The starting design was a 79-residue minibinder with three helices, set against mycothiol acetyltransferase from Actinomycetes. Its first helix made most of the contacts, lying along a largely hydrophobic surface with polar edges, while the other two touched the flanks.

The target sequence: MVKEDRRRQVVIRRADHPGDLGWVVMAHGELYARQFGFTSDFEAIVAKIVADYAAKGSSATEAAWIAEADGERAGCVFLVAADQPGVAKLRVLLVTPAARGLGLGTRLVERSLAFAREAGYRRVTLWTTDQQVSARRIYEHFGFTLTDEAPHHGFGQDLVSETWDLDLGDIAG

The starting binder: GESMTDAEFNEGFDRFWALMNLMFELLDAPEEATERQVRSARRQRRALERFFRVLGMEDDYRRVEAQIDDLQAEVRRRQ

Predicted starting complex, target first:
């Protein structure tokens, strides 16, 4: 048997097992503590995002995925309904540092887009800065393009538009 | 008192997410950081002051500034 990196076992699955949503919270809390010195106050914010997702209970229009590498949780992504009808938002894309280089980000995005098509969305949107090269490469691979938008009034008085959109073509039917 | 609606919280989180992901990339390879990237991080952080403050993350807000300052010093040293 060849033990080169081609033999890593990668699985992308729904985040529907006990412990999956808790892992999302823990992975963010640990990573941000290590990299930025953030405290449990940040982790509580991630827990709120995850709890709000779980409380909706809408598996037909929203979903989350876990990426596993060699049986260990290594990444996640969420696809949720946006405010605009027929539009989904991709958010909370994370791949742990130990699992980089396995194409997990690409696979996670691929699965979320397949779900968006099956659920009947006409467009997927996401928010990212054009200065983050690694994530941008993934989104451009799938055909996302930067979209001009009116300024957001909550927090972004001066921000360059960072909305990226992918049209899914005809909505099923 | 200062509070956020759910809509403000979700928009703020998405923007916070974008900032922190840029910071991960910059801190992972500081020797490759550009002046433009550092300016972008600083601008995004400034725009998020209320988000950090309302959520009780003022210490983290200052930590991000210190990290941006270190990145700026790295960029200057290479000039």
């Amino acid at each position: 048997m060849v033990k080169e990196d081609r033999r890593r076992q990668v699985v992308i699955r729904r985040a529907d097992h006990p412990g999956d949503l808790g892992w999302v919270v823990m992975a963010h809390g640990e990573l941000y503590a290590r990299q930025f010195g953030f405290t449990s106050d940040f982790e509580a914010i991630v827990a709120k995002i995850v709890a709000d997702y779980a409380a909706k209970g809408s598996s037909a229009t929203e979903a989350a995925w876990i990426a596993e590498a060699d049986g260990e949780r290594a990444g996640c992504v969420f696809l949720v309904a946006a405010d605009q009808p027929g539009v989904a938002k991709l958010r909370v894309l994370l791949v742990t540092p130990a699992a980089r280089g396995l194409g997990l980000g690409t696979r996670l995005v691929e699965r979320s887009l397949a779900f968006a098509r099956e659920a009947g969305y006409r467009r997927v949107t996401l928010w990212t800065t054009d200065q983050q090269v690694s994530a941008r490469r993934i989104y451009e691979h799938f055909g996302f393009t930067l979209t001009d938008e009116a300024p957001h009034h909550g927090f972004g008085q001066d921000l360059v538009s960072e909305t990226w959109d992918l049209d899914l073509g005809d909505i099923a039917g | 008192g200062e509070s956020m609606t759910d809509a403000e919280f979700n928009e703020g989180f998405d923007r916070f997410w974008a900032l922190m992901n840029l910071m991960f990339e910059l801190l992972d390879a500081p020797e490759e950081a550009t002046e433009r990237q550092v300016r972008s991080a600083r601008r995004q952080r400034r725009a998020l002051e209320r988000f950090f403050r309302v959520l009780g993350m003022e210490d983290d807000y200052r930590r991000v500034e210190a990290q941006i300052d270190d990145l700026q010093a790295e960029v200057r040293r290479r000039q």

Every structure and binding outcome here was computed, and none was measured. Each variant was built on the best design so far, the template, and compared with it.

We began with aspartate in place of Glu8 and histidine in place of Phe16, and predicted binding worsened sharply. Glu8 had only grazed the target, but Phe16 had nestled against the target's Tyr32, Phe38 and Phe42. The more polar histidine left them for the target's Phe155 and Leu159. Abandoning that aromatic cluster was the likelier cost, though the changes were not separated.

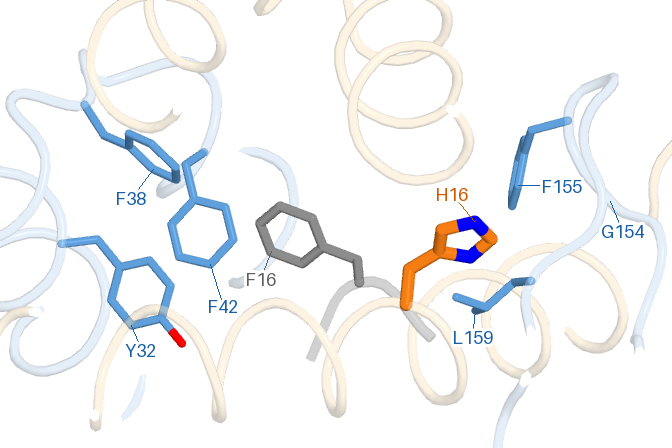
Histidine in place of Phe16, with the old side chain gray, the new one orange, and the target's Tyr32, Phe38, Phe42, Phe155 and Leu159 blue. Only one of the repeated predictions is pictured each time, with dashes for its possible hydrogen bonds; a bond that most other predictions lack is treated as absent in the text.

With arginine in place of Glu25, the prediction flagged a large loss of affinity. The glutamate had hydrogen-bonded to the backbone of the target's Val133 and Ser134, and to the serine's side chain. Arginine kept only the side-chain bond. A carboxylate can accept hydrogen bonds from backbone amides and arginine's side chain cannot, which probably explained the loss.

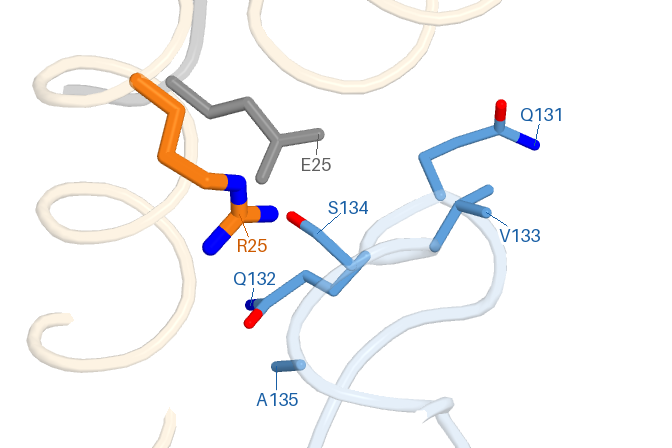
Arginine in place of Glu25, beside the target's Gln132, Val133 and Ser134.

Methionine in place of Phe24 yielded a tighter binder in the model. Both side chains touched the target's Leu31 and Phe36, but methionine traded contact with the target's Gln35 for Tyr32. A flexible hydrophobic chain may have fitted this patch better than a rigid ring. This variant became the template.

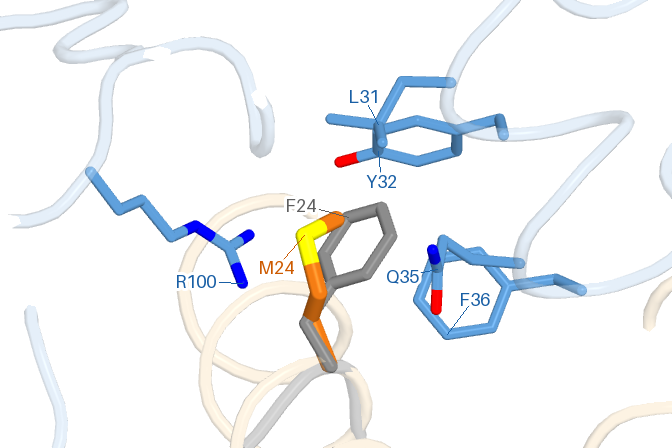
Methionine in place of Phe24, with the target's Leu31, Tyr32, Gln35 and Phe36.

Glutamate in place of Asp6, with lysine in place of Arg43, amounted to a neutral pair for predicted binding. Position 6 kept its salt bridge to the target's Lys48 but came near the like-charged Asp52. The new lysine hydrogen-bonded to the backbone of the target's Asp158. Both changes preserved charge, and neither was kept.

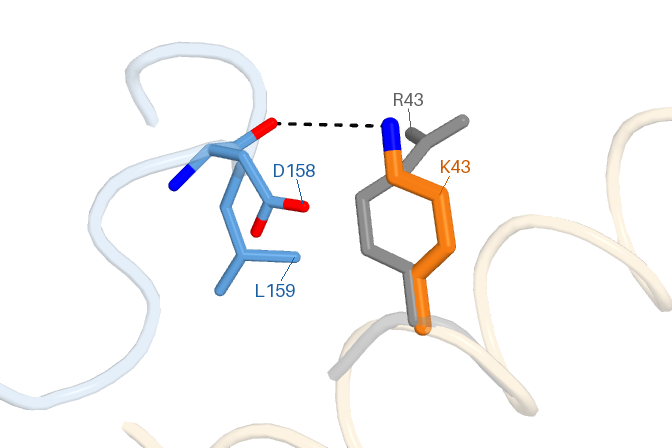
Lysine in place of Arg43, near the target's Asp158 and Leu159.

The variant with lysine in place of Met23 was expected to associate far less readily than the template. Lysine still lay against the target's Phe36, but brought a charge to a hydrophobic contact, where shedding water is presumably costly. The binder's Phe16 also lost touch with the target's Tyr32.

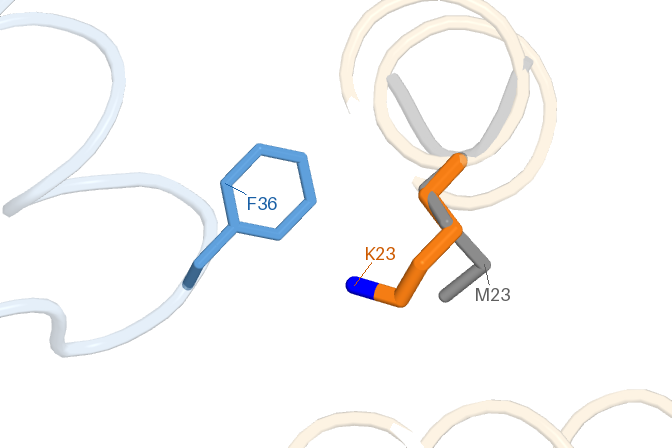
Lysine in place of Met23, next to the target's Phe36.

For leucine in place of Glu25 and glutamate in place of Asp60, the computed verdict was a much worse binder. Leucine, whose side chain cannot hydrogen-bond, merely brushed the target's Ser134. New bonds from Glu60 to the target's Thr39 did not rescue the pair. As with arginine, losing Glu25's hold on the target backbone was the likely cause.

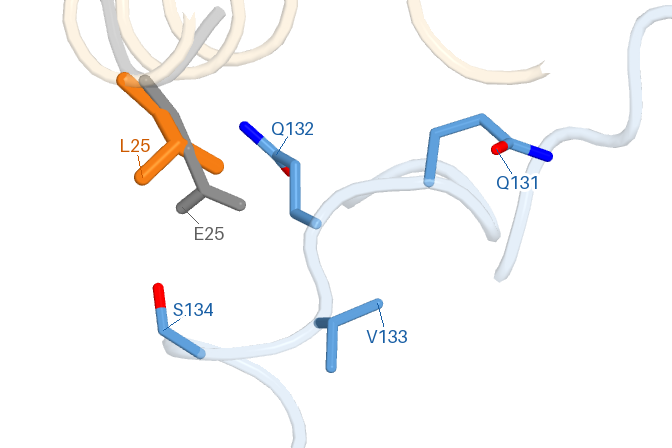
Leucine in place of Glu25, alongside the target's Gln132, Val133 and Ser134.

Next came glutamine in place of Arg36 and valine in place of Arg43, and predicted binding held. The glutamine rested on the target's Gln131 as arginine had, and position 43 remained marginal, while the binder's Arg39 found a salt bridge to the target's Asp158. Neither replaced arginine seemed essential, and the template stayed.

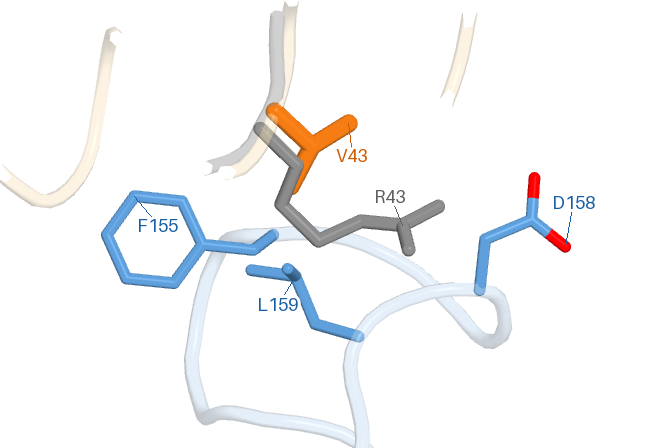
Valine in place of Arg43, with the target's Phe155, Asp158 and Leu159.

With aspartate in place of Phe51 and glutamine in place of Arg63, the model signalled a steep drop in affinity. Phe51 had leaned on the target's Phe155, whereas aspartate made no lasting contact. Position 63 moved its hydrogen bond from the backbone of the target's Gly37 to that of Phe36. Exchanging a hydrophobic ring for a charge looked the more damaging, possibly for the binder's own fold too.

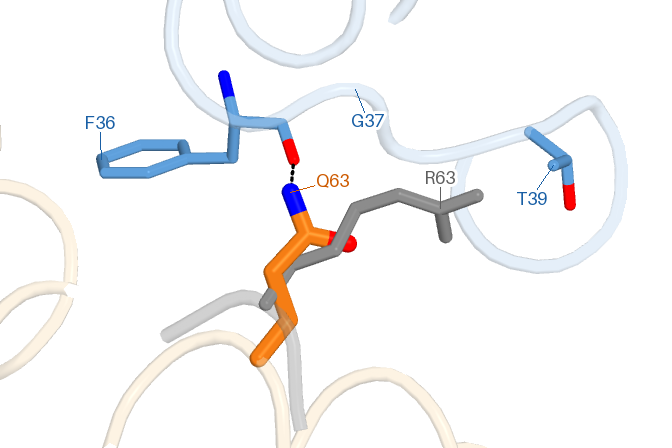
Glutamine in place of Arg63, near the target's Phe36, Gly37 and Thr39.

Tyrosine in place of Asn10, together with histidine in place of Gln37, gave a looser predicted binder. Tyrosine reached the target's Ile49 and Asp52 but gave up asparagine's hydrogen bond to the target's Arg91. Histidine lost glutamine's bond to the backbone of the target's Gln131. The added contacts apparently did not repay the lost bonds, though either change could have been responsible.

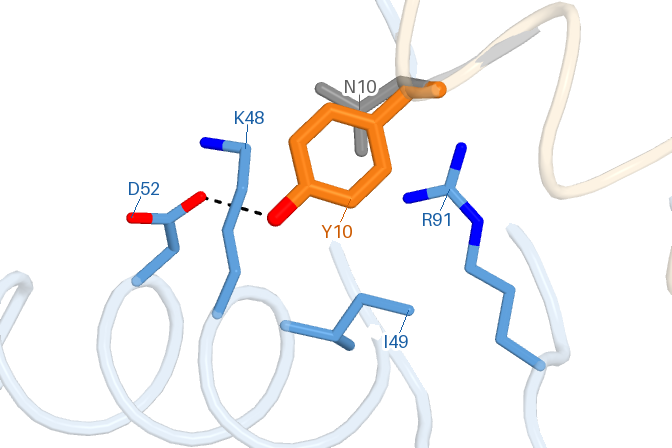
Tyrosine in place of Asn10, among the target's Ile49, Asp52 and Arg91.

Leucine in place of Phe13, with isoleucine in place of Asp60, was a downgrade to computed binding. Leucine still met the target's Ile45 and Ile49, and the new isoleucine still met the target's Phe38, so those contacts explained little. The binder's Phe9 did slip off the target's Ile45 and Lys48, perhaps because its smaller neighbour seated the helix differently.

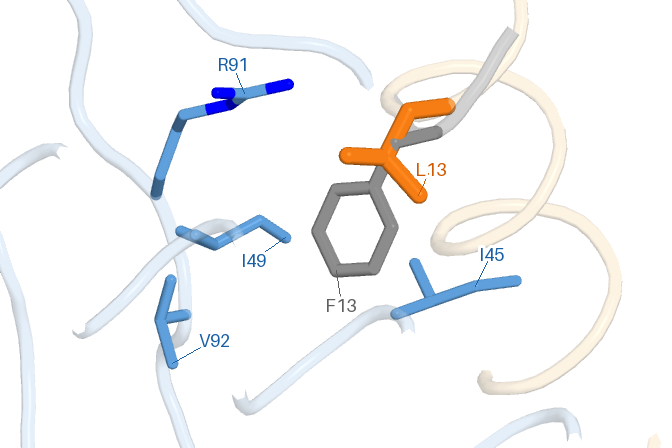
Leucine in place of Phe13, facing the target's Ile45 and Ile49.

The variant with glutamate in place of Leu55 and alanine in place of Arg63 was predicted to engage the target much less readily. Leu55 had covered the target's Ile45, and the charged glutamate did not. Alanine lost arginine's bond to the target's Gly37, and the binder's Met57 came off the target's Phe38. A thinner hydrophobic contact plausibly contributed, but Arg63's share remained unknown.

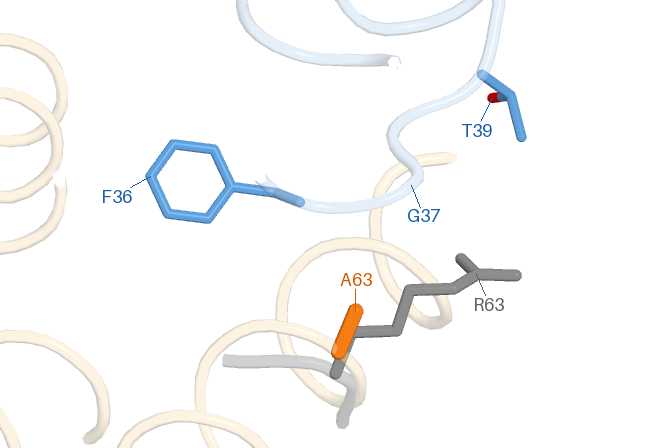
Alanine in place of Arg63, shown with the target's Phe36, Gly37 and Thr39.

For glutamine in place of Trp17 and alanine in place of Val54, the calculation pointed to a better binder. Tryptophan had pressed against the target's His28, Val92 and Leu93 without hydrogen-bonding. Glutamine bonded to His28 and the Val92 backbone, suggesting that this pocket rewarded a polar partner. Position 54 had no lasting target contact either way, though an indirect effect was possible. Both changes entered the template.

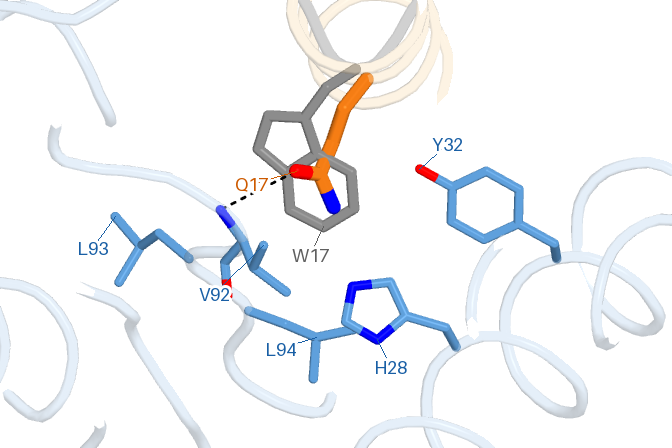
Glutamine in place of Trp17, with the target's His28, Val92 and Leu93.

We then had aspartate in place of Glu11 and glutamate in place of Asn21, and modelled binding stayed about level. Aspartate hydrogen-bonded to the target's His152, which Glu11 had simply rested against. Position 21 only skimmed the target's Leu93 and Gln132, before and after. These contacts seemed to matter little, and the pair was set aside.

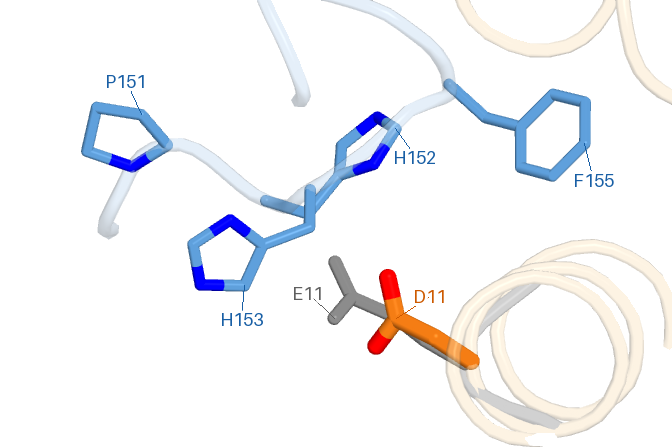
Aspartate in place of Glu11, beside the target's His152 and Phe155.

With phenylalanine in place of Leu27, the forecast was little difference in affinity. Either side chain lay on the target's Phe36, so a hydrophobic group appeared sufficient, with no evident reward for a ring. Leucine stayed.

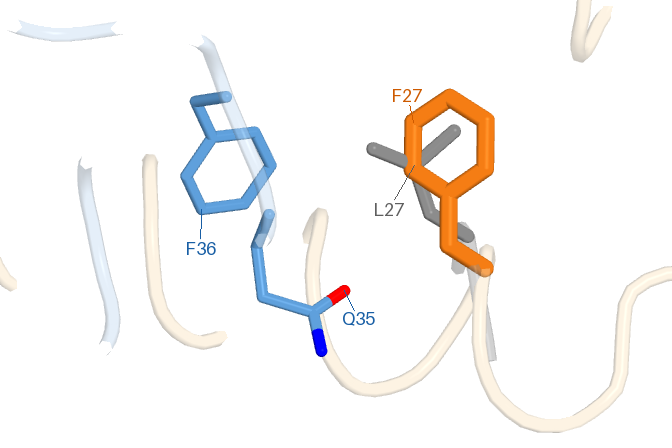
Phenylalanine in place of Leu27, by the target's Gln35 and Phe36.

Glycine in place of Glu8, with lysine in place of Met20, produced a far looser binder in the model. Met20 had sat among the target's Tyr32, Phe36 and Phe38. Lysine lost Phe38, and the binder's Met24 lost Tyr32. A charge among those rings was the probable problem, although glycine, which made no lasting contact, may also have destabilized the helix.

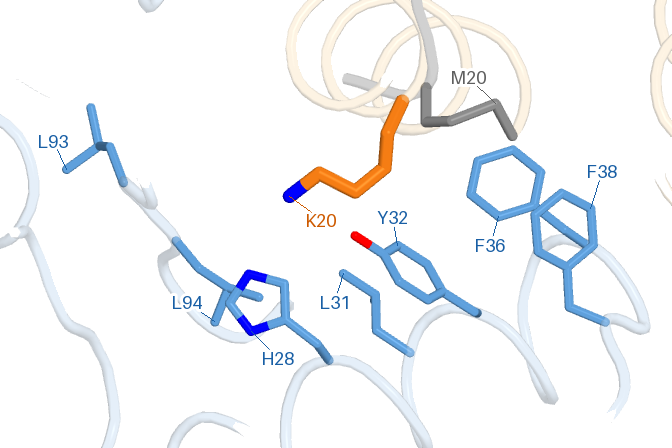
Lysine in place of Met20, amid the target's Tyr32, Phe36 and Phe38.

Tyrosine in place of Gln17, with methionine in place of Gln67, counted as an upgrade to predicted binding. Tyrosine hydrogen-bonded to the target's His28 and the Leu93 backbone, and restored the packing against His28, Val92 and Leu93 that tryptophan once had. Methionine offered the target's Phe36 a more hydrophobic neighbour than glutamine. Either could have helped, and both were kept.

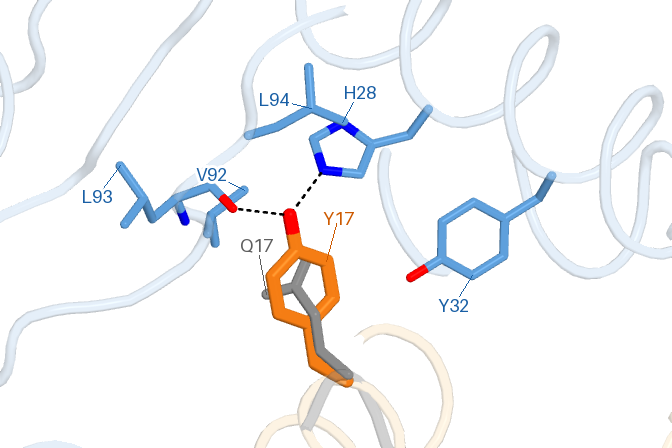
Tyrosine in place of Gln17, with the target's His28, Val92 and Leu93.

That variant was the best overall, carrying Tyr17, Met24, Ala54 and Met67. Its interface was confidently modelled, and it was predicted to bind far better than the start.

The final binder: GESMTDAEFNEGFDRFYALMNLMMELLDAPEEATERQVRSARRQRRALERFFRALGMEDDYRRVEAMIDDLQAEVRRRQ

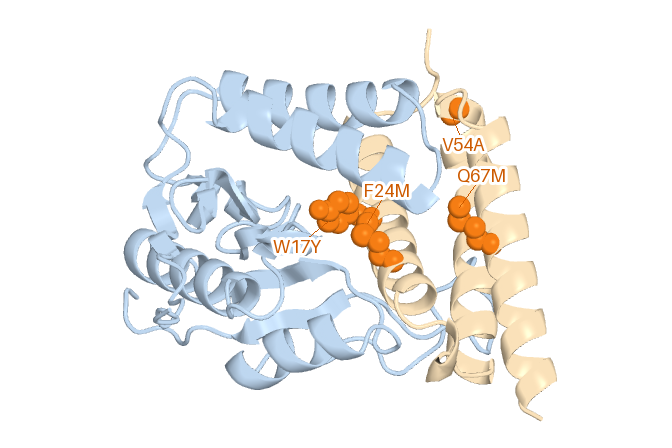
The whole final complex, with the target pale blue, the binder pale orange, and side chains that differ from the start as orange spheres.

What the predictions favored, above all, was uncharged, hydrophobic cover for the target's Tyr32, Phe36, Phe38 and Phe42. The binder supplied it with Phe16, methionines at 20, 23, 24 and 67, and leucine or phenylalanine at 27. Its Phe9, Phe13, Leu55 and Met57 extended that cover over the target's Ile45.

Polar groups were favored where they had specific partners. Binder position 25 called for an acceptor such as glutamate, facing the backbone of the target's Val133 and Ser134. Position 17 did best with a side chain that both filled the pocket at the target's His28 and hydrogen-bonded there. The binder's Asn10 and Gln37 seemed worth keeping, and its Asp14, never varied, paired with the target's Lys89 and Arg91.

The predictions argued against replacing Glu25 with a basic or hydrophobic residue, and against lysine at binder position 23. On evidence from paired changes only, they also disfavored charges at 20, 51 and 55, histidine at 16 and a smaller side chain at 13. The substitutions tried at binder positions 6, 11, 21, 36 and 43 made little predicted difference.